# A helical minibinder against a nucleotidyltransferase domain protein

The site on this nucleotidyltransferase domain-containing protein from a Latescibacteria bacterium posed a mixed chemical problem. Its helices exposed aromatic and aliphatic side chains among arginines and glutamates, so a partner had to cover greasy patches while accommodating the charges beside them.

Target sequence: MNKELKEIVEHRRIALAYLFGSRVKGKVGDLSDYDVAVLVDGGVPYQFKYQLAYELRKALNTERVDLVILNSAPIELAYNIISTGRLIYQRSVYDRVEFEANTMSKYFDYLPVLRKQREEILKESNYERRIQRGREALRQAERMLREIRTSKGKKT

The starting design, an 84-residue minibinder, met the site mainly with two helices: MSEEELREFIRELMELIKEVLREKREEFEEEVEEEGDDSPELRKAFKRMLMVMVKVVLKETQMQVGIPDEDIRRMLEELEEFIN

Co-folded model of the target and the binder:
Amino acid sequence: MNKELKEIVEHRRIALAYLFGSRVKGKVGDLSDYDVAVLVDGGVPYQFKYQLAYELRKALNTERVDLVILNSAPIELAYNIISTGRLIYQRSVYDRVEFEANTMSKYFDYLPVLRKQREEILKESNYERRIQRGREALRQAERMLREIRTSKGKKT
Amino acid sequence: MSEEELREFIRELMELIKEVLREKREEFEEEVEEEGDDSPELRKAFKRMLMVMVKVVLKETQMQVGIPDEDIRRMLEELEEFIN
């Protein structure tokens, strides 16, 4: 991480930072060069997002930076960021573990909305489709479990 | 899903979850050693993170496969013991 980014993170009381979107998946050509999500320690003043985005655009030498403030982000976005994004900074292991646990807990409370949409699929009587669904569920469970990591930079 | 299919699926899922939890514990211990950032508060938070992660996975899997609530409760009790 370059010196300008390091100073920004320290001065702005950033506890965590993630890259997400096309940069994480290696795709190029989206509307932004960087999709950055940050967790701030403490209050988030009205102008904070504007000021941080300005500093990031300067430090990254591009105007195409999208910024998400995780403190107030919608739960589905926050969950996607912690599970498929790339952690690029943590102030402490505790900060990351606490935030990710809290995010997953809130996401768990959101899941009942999705349950009603899936009831129709579960009534399918085709034996081969039931077995295939079980295999897919195991693969999905493994992917979900392995996507959330305990150390920086290991997720692919 | 037949009762036999369900029992086999639950067995496989539990084996998978426990395997991944062991790997996550090993990774956590390595990170804590490297960072020097160990405390009782951190370890409590980590166990909570593992438990919530399992809850999310089980709920998603339950919705996808149709696992009865009673089976989910039993799985959670076993995994809570495993984590603690």

All structures and effects were obtained by computation, and none was measured in an experiment. Each mutation was made in the best binder so far, called the working design, and judged against it.

## The second helix and the end of the first

K55E reversed the charge of a second-helix lysine that lay against target F108. Carrying it, the binder was predicted to bind far less readily. The glutamate made no stable contact, probably because it offered the ring neither lysine's long hydrocarbon stem nor its positive charge.

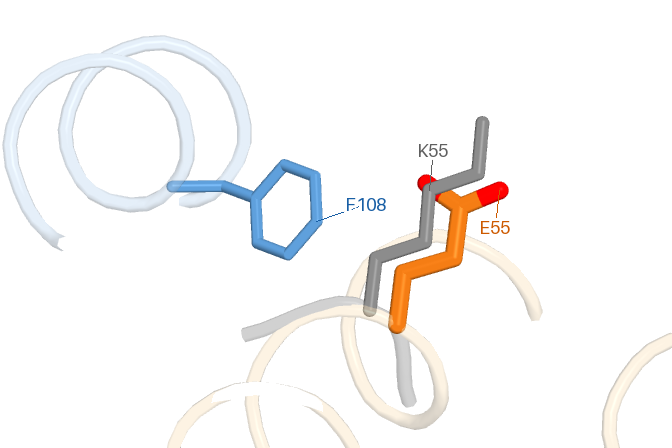
K55E beside target F108, with the old side chain gray, the new one orange and target residues blue. In every panel, a dashed line is a polar contact in that particular model; a bond that most other predictions lack is treated as absent in the text.

E35Q neutralized a first-helix glutamate resting on target V93. With it in place, the binder roughly matched the working design in the predictions. Glutamine kept the contact, suggesting that charge mattered little there.

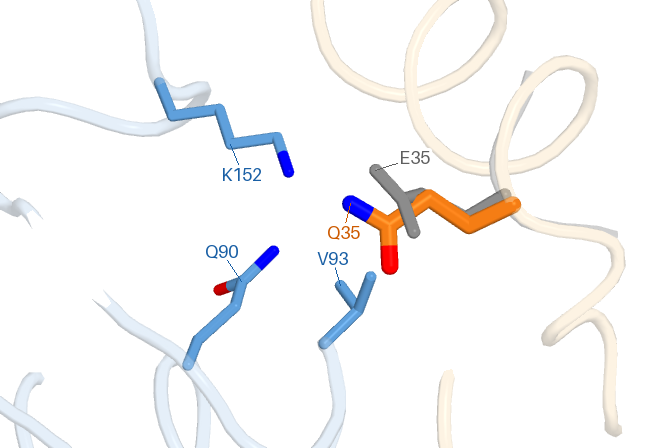
E35Q with target Q90, V93 and K152.

V65A shortened a second-helix valine that only grazed target R133, G134 and A137. Introduced into the working design, it produced essentially no change in predicted binding. Alanine still brushed A137, and there had apparently been little packing to lose.

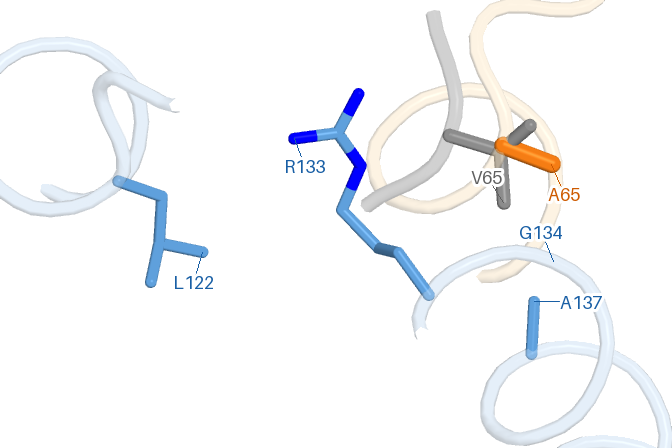
V65A with target L122, R133, G134 and A137.

E60Q altered a second-helix glutamate that hydrogen-bonded to target Y107, formed a salt bridge with R118 and leaned on M144. The binder was now expected to bind far less readily. Glutamine kept only the M144 contact. Since the two side chains are similar in size, the carboxylate's polar interactions were the likely loss.

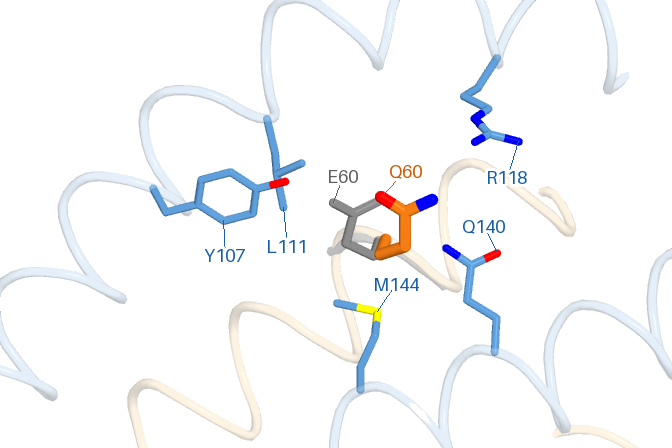
E60Q with target Y107, L111, R118, Q140 and M144.

M63K put a charge on the next helical turn, where methionine had nestled against target L111, R115 and R118. With this lysine, the modelled binder fell far below the working design. The side chain shifted to target L114, a backbone hydrogen bond formed to R118, and binder M53 and K55 lost contacts. A cation was probably unwelcome beside the arginines.

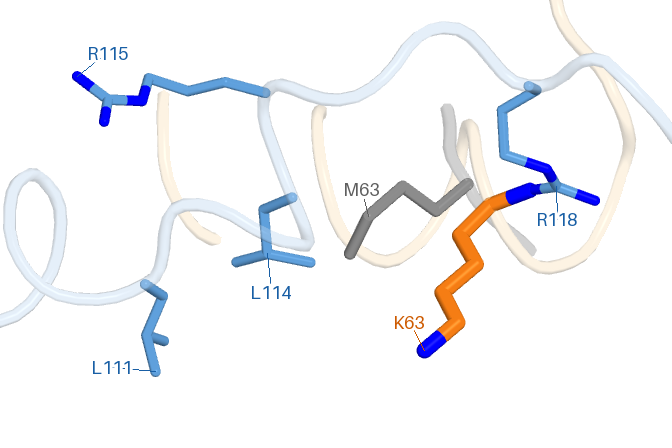
M63K with target L111, L114, R115 and R118.

K55G removed the side chain lying on target F108. It produced a large loss in predicted binding. Glycine hardly reached the ring and may also have loosened the helix. As with glutamate, the result pointed to the value of covering F108.

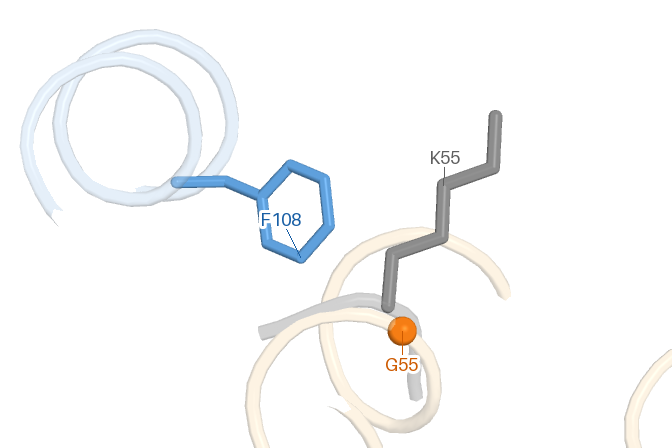
K55G beside target F108.

## The face along target V93 to F108

L42A trimmed a leucine early in the second helix that sat against target V93, Y94 and V97. The binder was then predicted to bind less readily. Alanine retained only Y94, and the distant salt bridge from binder E60 to target R118 also vanished. Reduced hydrophobic burial was the simplest explanation.

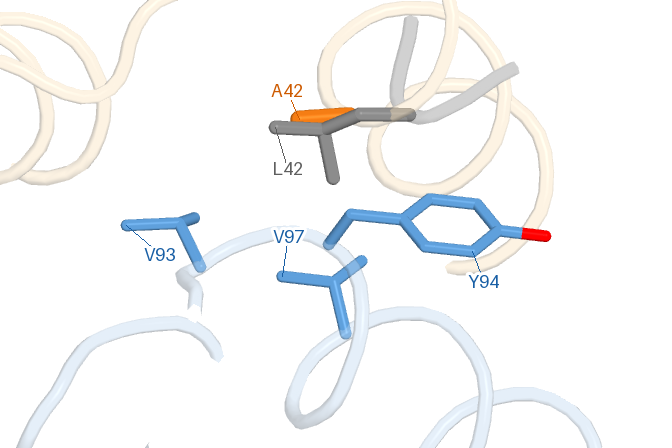
L42A with target V93, Y94 and V97.

E41R replaced the neighboring glutamate, which had only skimmed target Y94. With arginine in place, the binder outperformed the working design in the predictions, and the mutation was carried forward. Arginine lay against the tyrosine, plausibly because its long stem and flat, cationic tip suit an aromatic ring.

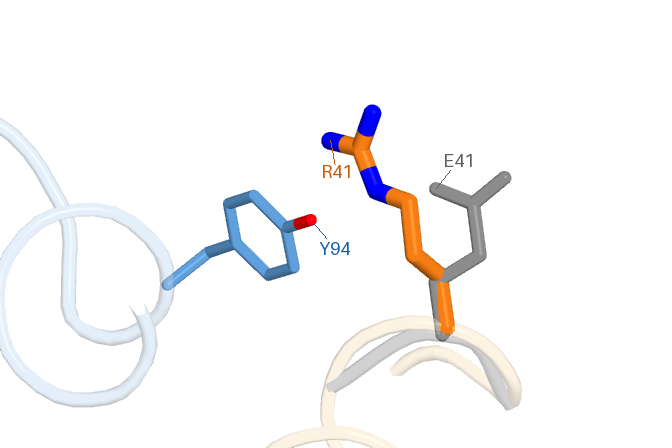
E41R beside target Y94.

V56I enlarged a second-helix valine fitted among target Y79, M104, Y107 and F108. Introduced into the working design, it lowered predicted binding. Isoleucine held M104 and F108 but lost both tyrosines, and nearby binder M53 and K59 shed contacts. The pocket seemed too snug for an extra carbon.

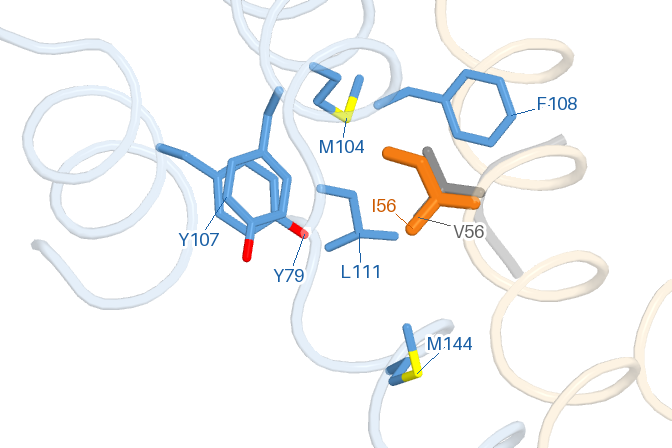
V56I with target Y79, M104, Y107, F108, L111 and M144.

R41S shortened the arginine now resting on target Y94. Bearing serine, the binder was expected to bind less readily. Serine scarcely met the ring, like the original glutamate, suggesting that arginine had supplied a useful contact beyond simply removing a negative charge.

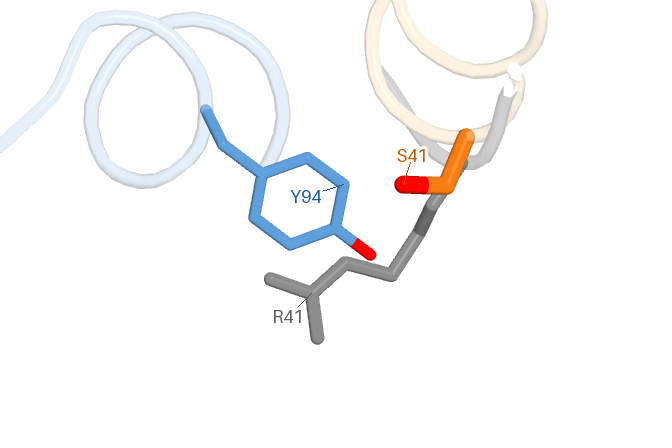
R41S beside target Y94.

M49W enlarged a second-helix methionine that touched target V97, A101 and M104. With tryptophan there, the modelled binder surpassed the working design and took its place. The indole kept those partners, reached target I148, R149 and T150, and both contacted and hydrogen-bonded to E100. It apparently filled spare room between the target's helix and loop while finding a partner for its ring NH.

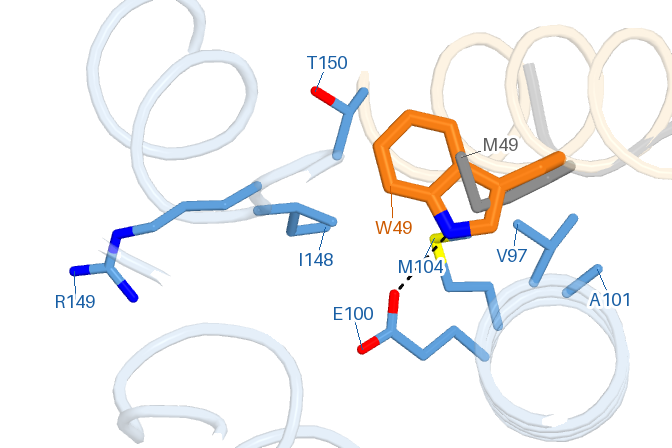
M49W with target V97, E100, A101, M104, I148, R149 and T150.

R41K exchanged the arginine, which by then both lay on and hydrogen-bonded to target Y94, for another long cation. It produced no net change in predicted binding, and arginine stayed. Lysine preserved the packing without the hydrogen bond, so contact with the ring probably mattered more.

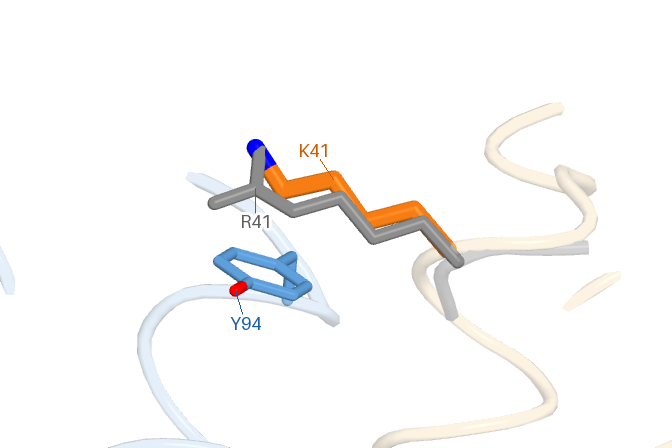
R41K beside target Y94.

## The first helix and the loops

M1W added bulk at the binder's N-terminus, where methionine had lightly brushed target R130 and G134. The binder was predicted to bind about as before. Tryptophan settled on G134, but a patch of contact at a presumably mobile chain end seemed to add little.

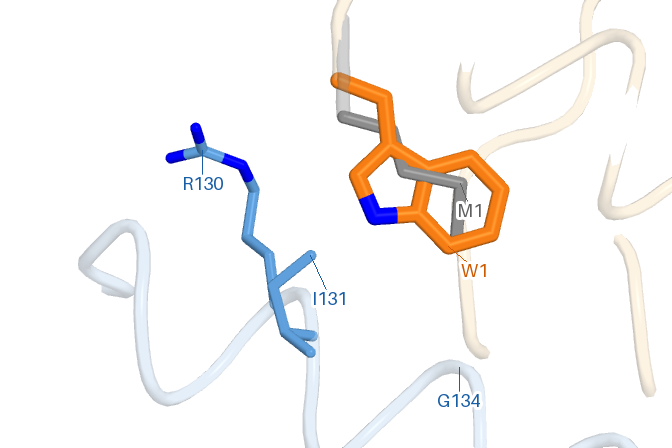
M1W with target R130, I131 and G134.

V20I extended a first-helix valine that met target L145 and R146. With isoleucine in place, the binder was about level with the working design in the calculations. It also reached target E142, but binder L16 lost target L145 and binder E19 lost its salt bridge to R146. Gains and losses may have cancelled.

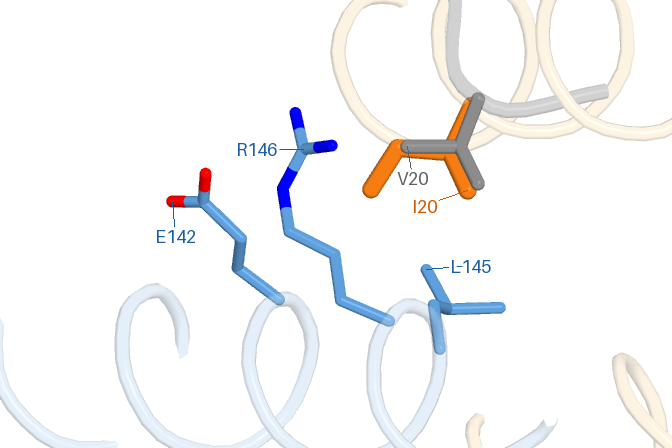
V20I with target E142, L145 and R146.

D37K reversed the charge of an aspartate in the binder's connecting loop that hydrogen-bonded to the backbone of target V93. Introduced into the working design, it left predicted binding about the same. Lysine found no lasting partner, but binder E35 took up a hydrogen bond to that backbone, perhaps compensating.

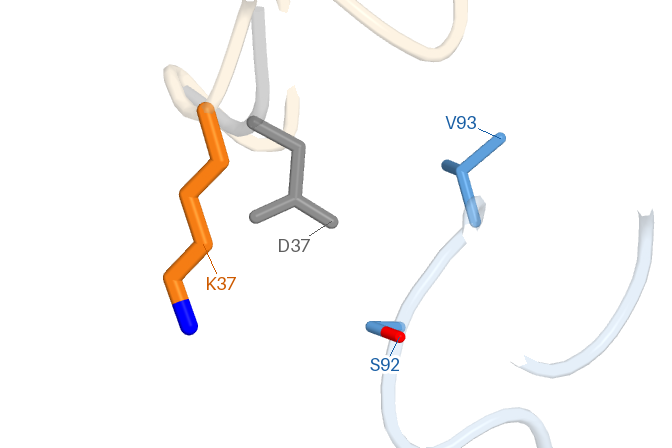
D37K with target S92 and V93.

## The flanks of the second helix

V57Y placed an aromatic ring where valine had contacted target A141, M144 and L145. The binder was expected to bind about as readily as before. Tyrosine gave up that packing for a hydrogen bond to the backbone of target A137, while first-helix contacts rearranged. These contacts did not clearly explain why so large a change was tolerated.

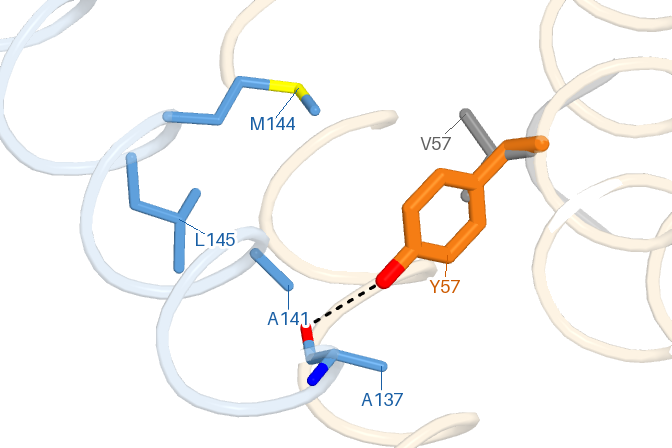
V57Y with target A137, A141, M144 and L145.

R48Y replaced an arginine that formed a salt bridge with target E98, hydrogen-bonded to N102 and rested on A101. With tyrosine in place, the modelled binder roughly equalled the working design. The ring kept A101 and the residue hydrogen-bonded to target S105, apparently a fair substitute for the lost polar contacts.

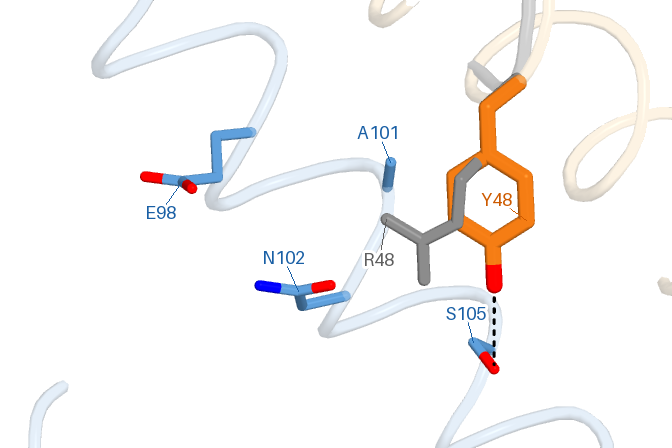
R48Y with target E98, A101, N102 and S105.

## The complex and what the target wanted

The best design overall was E41R/M49W, which had a confidently modelled interface and was predicted to bind far better than the starting design.

Its sequence: MSEEELREFIRELMELIKEVLREKREEFEEEVEEEGDDSPRLRKAFKRWLMVMVKVVLKETQMQVGIPDEDIRRMLEELEEFIN

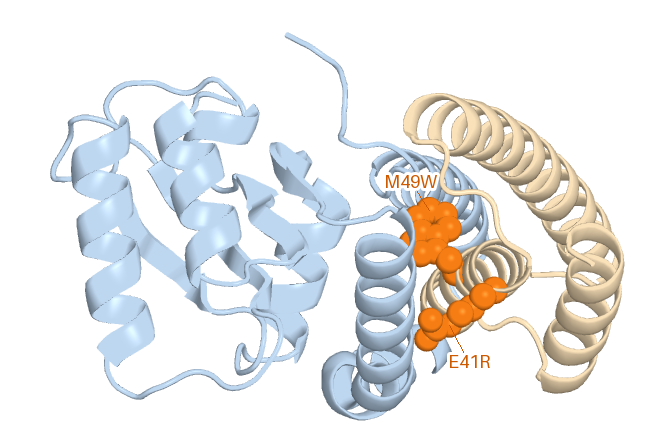
The whole final complex, with the target pale blue, the binder pale orange and the side chains that differ from the start as orange spheres.

The predictions favored a second helix whose side chains closely fitted the target's hydrophobic patches. At binder position 49, that meant a large aromatic spanning target V97, M104 and the I148 to T150 loop, with a hydrogen bond to E100. Position 41 called for arginine or lysine against target Y94, position 42 for leucine's bulk over V93 and V97, and position 55 for a long side chain such as lysine across F108. Valine suited the tight pocket at 56.

Binder E60 and M63 were also preferred to their tested replacements, although the final model showed E60 only packing on target L111 and M144, leaving the role of its earlier polar bonds uncertain. The first helix added packing through binder F9, L13 and L16, which went untested, while positions 1, 20, 35, 37, 48, 57 and 65 each tolerated the substitution tried.

The calculations argued against short side chains at 41, 42 or 55, glutamate at 41 or 55, extra bulk at 56, a neutral amide at 60, and a positive charge at 63 beside the target's arginines.